# Designing a nanobody against a Cof-like hydrolase

The target is a Cof-like hydrolase from Anaerofustis.

Target sequence: MYELIAIDLDGTLLDDDKNITKENLKALNWCKKQNIITVLASGRGLSATRSIAKKISSFNDYHICCNGGLIFNTYKEDHKIIKTLNQNDFNNIIDDLRYINASVGVQSPDGFYYEINTNADMLKEKVFYSDKDLIKINLKNVKEPILITCYINNKKQYDEIFDIIKKYDINITQSEKNWIEIFPKGVNKYNALKIIADSYNIDKKNIIAIGDQTNDIEMVKNAGLGICVKNACKDLKDVSDMISPYSNNQNAVYHIIKEILKCSI

Starting nanobody, numbered sequentially along the chain: QWQLVESGGGLVQAGGSLRLSCTASGFTFSIYNMGWYRQTAGNEREWVAFIRSDGGPRYADSVKGRFTISRDNAKNTVYLQMNSLKPEDTAVYYCATARFSRVAIIWYWGQGTPVTVSS

Structure prediction before any mutation:
Amino acid sequence: MYELIAIDLDGTLLDDDKNITKENLKALNWCKKQNIITVLASGRGLSATRSIAKKISSFNDYHICCNGGLIFNTYKEDHKIIKTLNQNDFNNIIDDLRYINASVGVQSPDGFYYEINTNADMLKEKVFYSDKDLIKINLKNVKEPILITCYINNKKQYDEIFDIIKKYDINITQSEKNWIEIFPKGVNKYNALKIIADSYNIDKKNIIAIGDQTNDIEMVKNAGLGICVKNACKDLKDVSDMISPYSNNQNAVYHIIKEILKCSI
Amino acid sequence: QWQLVESGGGLVQAGGSLRLSCTASGFTFSIYNMGWYRQTAGNEREWVAFIRSDGGPRYADSVKGRFTISRDNAKNTVYLQMNSLKPEDTAVYYCATARFSRVAIIWYWGQGTPVTVSS
């Protein structure tokens, strides 16, 4: 019997227009009525993930942002920091990113920070931050950095950033075509999910996990039922228990809930 | 200071019933999940039941169908109705809640209320 569903956002719950469809929302509301806990598990920063959580969650739900670096509550200020980037490595990475003139944002427990040469409008449009959450600062003054987010226009920019990051014992992932996420080694969505599940006394065998990309591998592999969407990358498909025949644009989450949990919506 | 105080334990015959209560103070009870745990001597605490802030209950397999967890947010109280009690239900029963801080999960426990089920 499944008691918890962990769901990735971009490329999974969200369509390509970054919306939750009415069908997916109805299925999640049905899960709530069945006392099935829904956990969002995203590479996005805090404010961007919380804004989606408010659309699907009611009271007192915990979710995962920053690829597992932070656990947050939809409405309470109960945050748990899992891990931050080493400060010396962070400072050196910022210097290298400045040298190549990258568009850079940084998530900390207290806010999302950017520098003057970062396009703040692109950050807002793409990651749904409010102006209140976008703080202009010298990025080397950021304390407790959890996640570095970079905007890229092409593969050359990706390769430049990758060449910087590969020198460190640090994770890099591309959550979307134009977005890179850089976060501490040992941070993954499953380790954060386990903490949440343990607080509910839910065994991993009673967890469904749904994702689309390499940053979902640990949670899909370790859940009692790991499912990827049709649009998922090969590496995730290879470790999934099931492959949905539906993409993120075809209500994959709705179909999974309906078929696996016998939902009558 | 967050406090949890259990009551309602005692001696009961097998097949009997008890109702445990746990009264909370020092925090906004209505927005926190609550749990019941039990412990026998020399063993780790065992999860028994859990109730979400919105009232959604969950039970361990060993008690499902016999125990009912409920909450009264106006009284800051969580209850455990224990029916069809068995000798193996003999334990000290604790209520608990948890919150996340920046560095840890912080657990709050009551003092416990003993339950003895005689055969």

Every structure and outcome here is a computed view of the interface, not a laboratory measurement.

1. Is I31R, in the binder's CDR1 loop, predicted to be harmful or helpful to the complex? Harmful. Binder I31 rests against target K76 and makes a backbone hydrogen bond to target N60. The variant cannot be placed reliably on the target, so its contacts are unknown, but a positive charge beside a lysine is a plausible liability. The starting design remains the parent sequence.

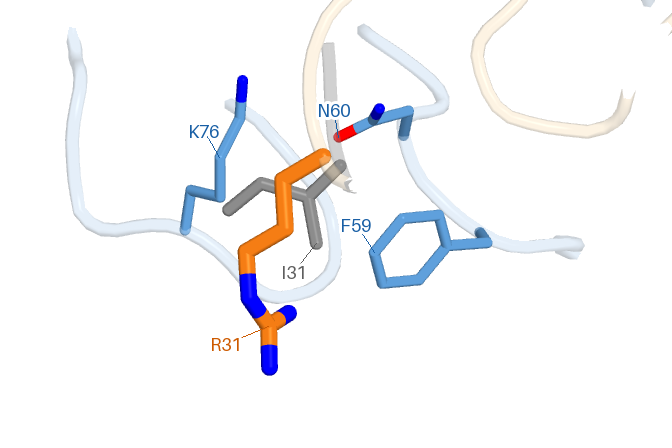
I31R near target F59, N60 and K76, with the old side chain gray, the new one orange and target residues blue. Here and below, any dashes link polar atoms that lie close in one sampled model; the text counts only contacts that most of the models share.

2. Does N33L, in CDR1, hurt predicted binding? Yes, severely. Binder N33 only grazes target Y200, yet with leucine there no dependable binding pose emerges. So light a contact does not explain the size of the loss, though the site may need a polar side chain. The change is dropped.

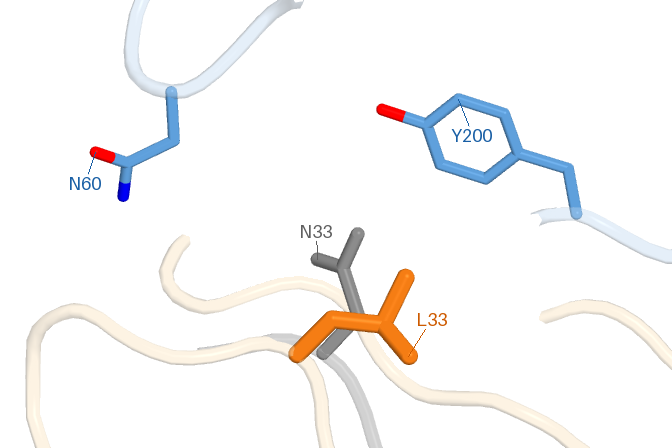
N33L with target N60 and Y200.

3. What consequence do S101T and V103E, made together in CDR3, have for modelled binding? It becomes stronger. Binder residue 101 brushes target H79 and K80 as either serine or threonine. Binder V103 makes a backbone hydrogen bond to target K80, whereas E103 meets that lysine only lightly. Attraction between glutamate and lysine could help, but the contacts show no clear gain, and this variant cannot separate the two changes. Both enter the parent sequence.

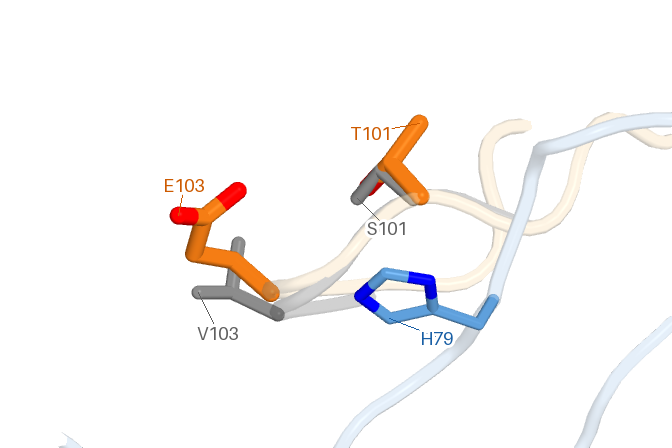
S101T and V103E with target H79.

4. How is a variant with N33I in CDR1 and R102H in CDR3 expected to bind compared with the parent sequence? Far more weakly, with no trustworthy pose. In the parent, binder N33 lightly touches target N60 and Y200. Binder R102 pairs its backbone with those of target H79 and I81 and forms a salt bridge with target E144. Histidine, shorter and mostly uncharged, would probably lose that bridge, while isoleucine again makes position 33 hydrophobic. Either change could be responsible, and neither is kept.

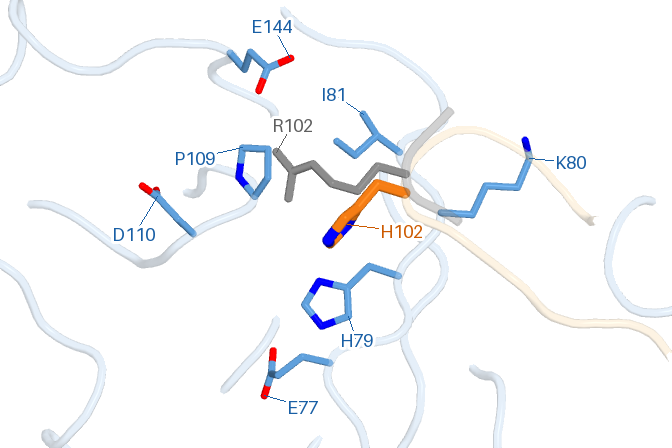
R102H with target H79, I81, P109, D110 and E144.

5. Where does I31R fall when made on the current parent sequence: stronger predicted binder, weaker, or no change? Weaker, by a large margin. Binder R31 lies against target K76, as I31 does, but its backbone hydrogen bond goes to K76 instead of target N60. The arginine thus sits beside another positive residue, which suggests repulsion. I31 stays.

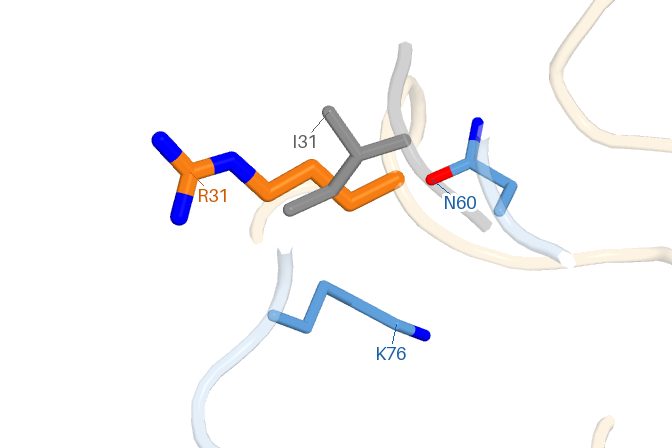
I31R with target N60 and K76.

6. Is T101D, in CDR3, harmful or helpful to the modelled complex? Very harmful. Binder T101 has only glancing contact with target H79 and K80, and the aspartate variant yields no reliable arrangement to inspect. An acid near a lysine might look attractive, but it could disturb the loop between binder F100 and R102, both of which engage the target closely. The parent sequence keeps T101.

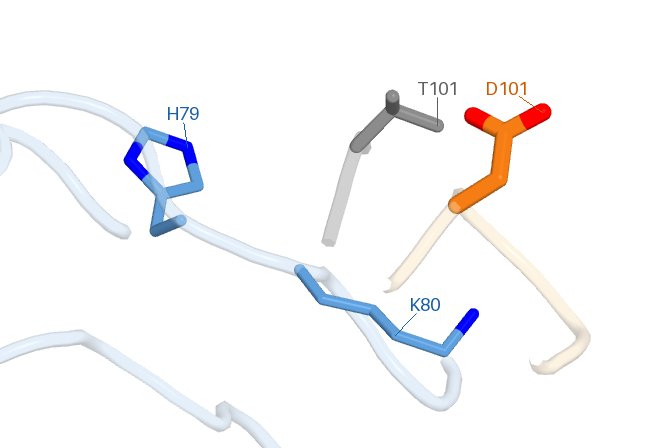
T101D with target H79 and K80.

7. Does F100L, in CDR3, hurt the binder's predicted binding? Yes, it does. Binder F100 nestles among target Y62, I71, K80, I195 and S199. Leucine keeps Y62, I71 and K80 but trades the helix residues I195 and S199 for target F72 and H79. The hydrogen bonds from binder I31 to target N60 and binder Y32 to target D78 also disappear. The aromatic ring seems to span this largely hydrophobic pocket better than the smaller leucine, and F100 is retained.

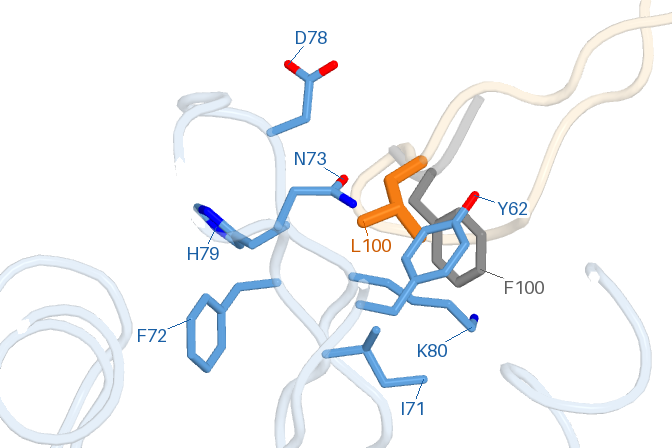
F100L with target Y62, I71, F72, H79 and K80.

8. What does N33D, in CDR1, do to predicted binding? It strengthens it. Where binder N33 only skims target N60 and Y200, D33 sits against N60 and hydrogen-bonds to it. Nearby, binder S53 lets go of N60, and the backbone hydrogen bond of binder I31 moves from N60 to target K76. Aspartate is about the size of asparagine and a stronger hydrogen-bond acceptor, which may suit this polar spot. D33 joins the parent sequence.

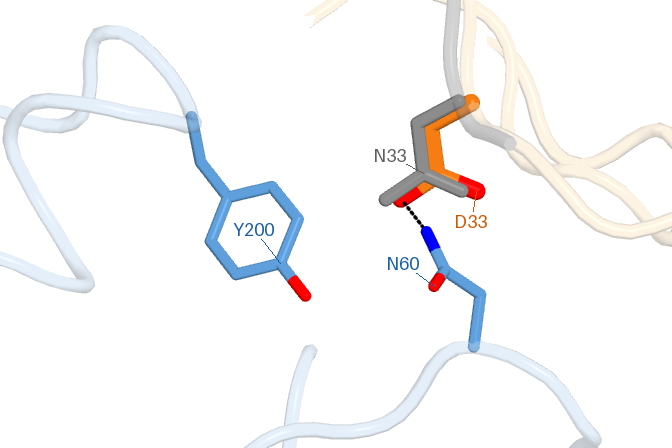
N33D with target N60 and Y200.

9. With D33 in place, how does the I31R variant compare with the parent sequence? It is predicted to bind more weakly. Both isoleucine and arginine lean on target K76 and make a backbone hydrogen bond to it, so the contacts alone do not explain the difference. Unfavorable charge beside K76 would fit the losses in all three backgrounds. The change is set aside.

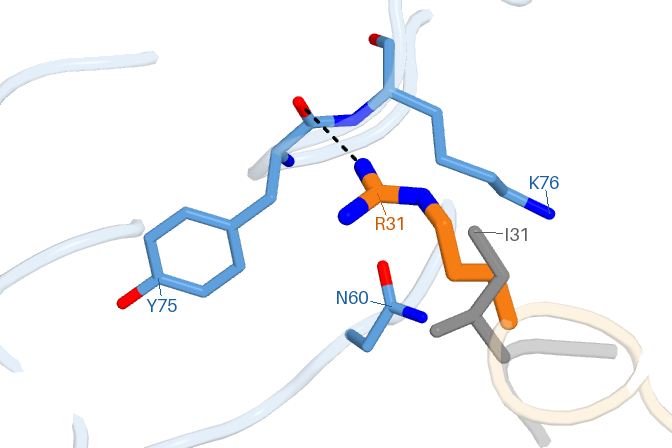
I31R with target N60, Y75 and K76.

10. Which bin fits R58L, in CDR2: stronger predicted binder, weaker, or no change? Much weaker. Binder R58 forms a salt bridge with target E3, hydrogen-bonds to the backbone of target Y200 and N201, and lies along target I202. The variant has no convincing pose. Leucine can supply neither the charge nor the side-chain hydrogen bonds, which likely accounts for the loss. R58 remains.

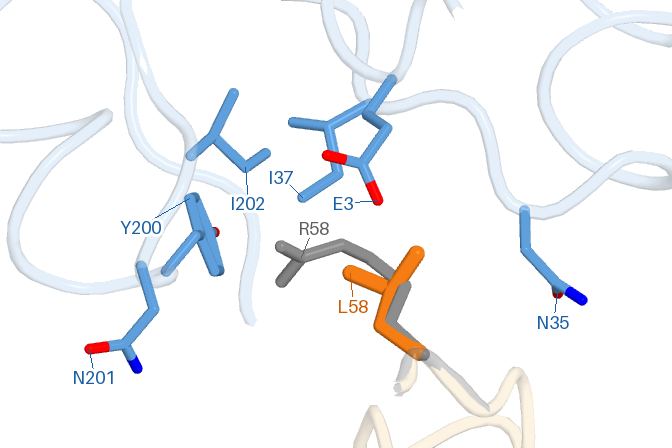
R58L, laid onto the earlier design's pose, with target E3, Y200, N201 and I202.

11. Is I105V, in CDR3, expected to harm or help the complex? It is expected to help. Binder I105 makes only faint contact with target K80 and I195, while the smaller valine settles against K80, and binder W107 comes to rest on target S199. Trimming the side chain may let the loop seat more closely. Binder D33 loses its contacts with target N60, so that hydrogen bond appears dispensable here. V105 is carried forward.

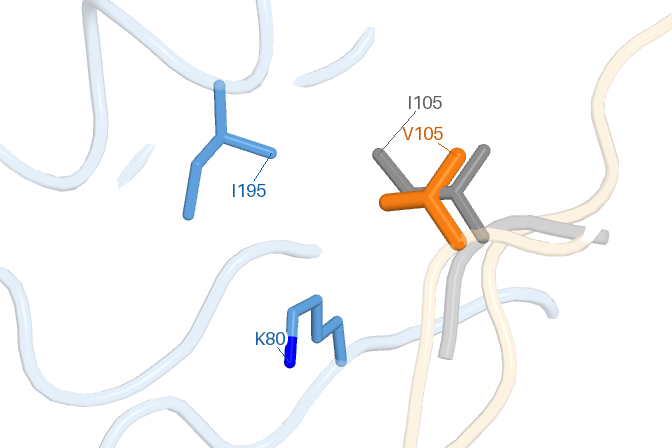
I105V with target K80 and I195.

12. Does P57S, in CDR2, hurt modelled binding? No, it is essentially unchanged. Proline and serine both just reach target N35, and binder Y32 loses its packing against target D78 at no evident cost. This lightly engaged position apparently does not need proline's rigidity. With nothing gained, the parent sequence keeps P57.

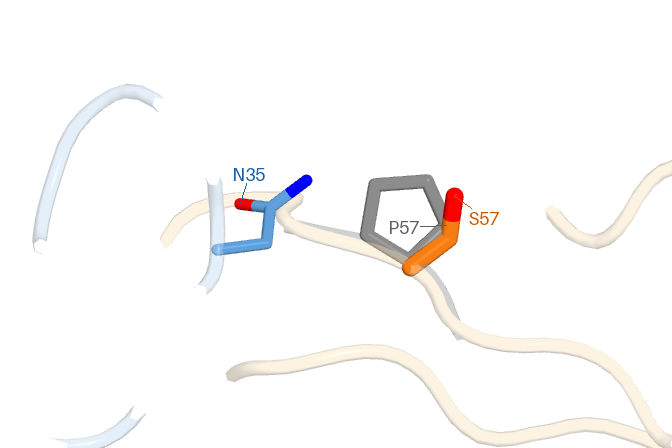
P57S with target N35.

13. What consequence do P57A in CDR2 and T101S in CDR3 together have for predicted binding? Essentially none. Binder A57 gains a backbone hydrogen bond to target N35, and S101 stays loosely against target H79 and K80 while losing a light touch on I81. Binder D33 regains target N60 and binder I31 meets target F59, but binder Y32 no longer packs against target D78. The tolerated return to serine hints that V103E drove the gain in variant 3, although P57A could mask a cost. Neither change is adopted.

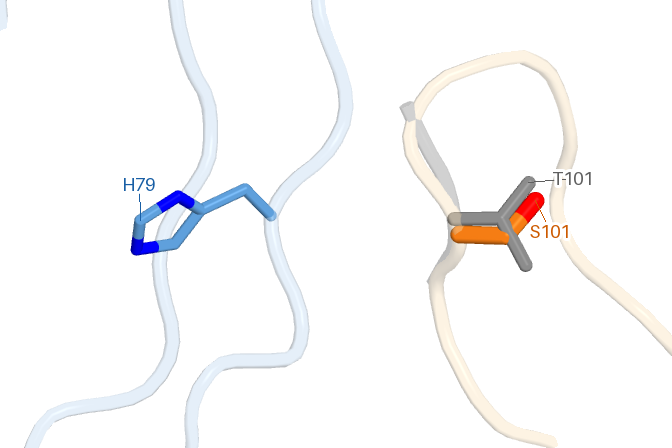
T101S with target H79.

14. Where does the CDR3 pair A98L and R99T belong: stronger predicted binder, weaker, or no change? Weaker. Binder A98 and R99 only graze target Y62 and D78, respectively, whereas L98 presses on target S199 and T99 hydrogen-bonds to D78. Hydrogen bonds also form from binder D33 to target Y200 and from the binder F100 backbone to D78. However, binder Y32 loses its hold on D78, and binder I31 loses its backbone bond to target K76. The new contacts may come at the expense of better ones in CDR1, though neither change can be blamed alone. Both are discarded.

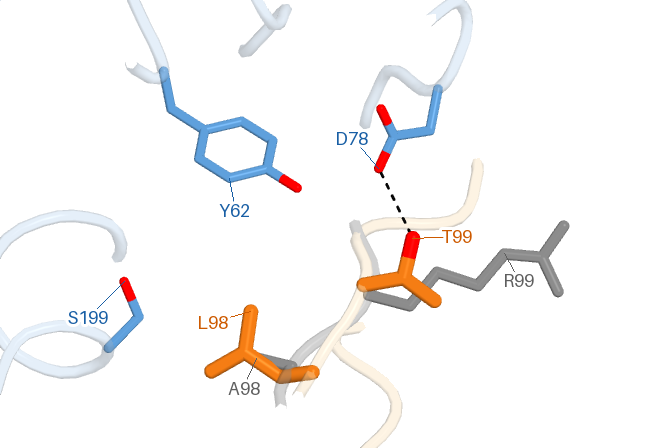
A98L and R99T with target Y62, D78 and S199.

The best design overall is variant 11, which carries N33D, S101T, V103E and I105V. It is predicted to bind far better than the starting nanobody, and its interface is modelled with confidence.

Final sequence: QWQLVESGGGLVQAGGSLRLSCTASGFTFSIYDMGWYRQTAGNEREWVAFIRSDGGPRYADSVKGRFTISRDNAKNTVYLQMNSLKPEDTAVYYCATARFTREAVIWYWGQGTPVTVSS

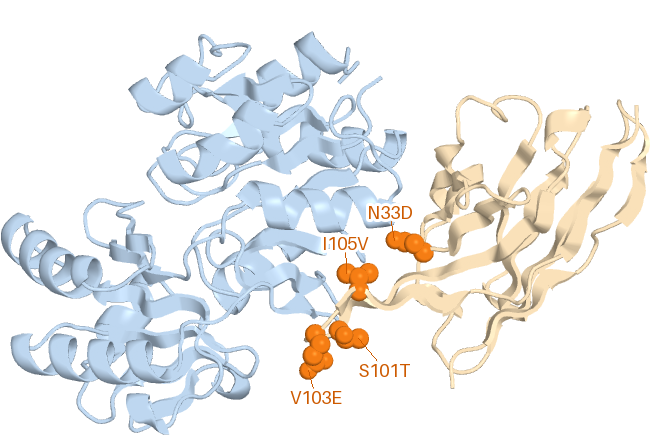
The whole final complex, with the target pale blue, the binder pale orange and the side chains that differ from the start as orange spheres.

Against this target, the predictions favor an aromatic ring at binder position 100, filling the pocket around target Y62, I71 and I195, and an arginine at 58, reaching target E3 and the backbone of Y200 and N201. Binder R102 also looks central, pairing with the target strand at H79 and I81 and bridging to D110 and E144, though it is never changed alone. Other contacts are present but untested: binder Y32 with target D78, binder Y37 and W47 with target N201, binder F50 with target Y200, and binder R52 with target D61.

Around these anchors, the predictions prefer isoleucine over arginine at binder position 31, a small acidic residue at 33, a compact valine at 105 and, less certainly, glutamate at 103 near target K80. Serine or threonine appears acceptable at binder position 101, and position 57 tolerates small side chains. The predictions argue against positive charge beside target K76, a bulky hydrophobic residue at binder position 33, aspartate at 101, leucine at 58 or 100, and the combination of A98L with R99T.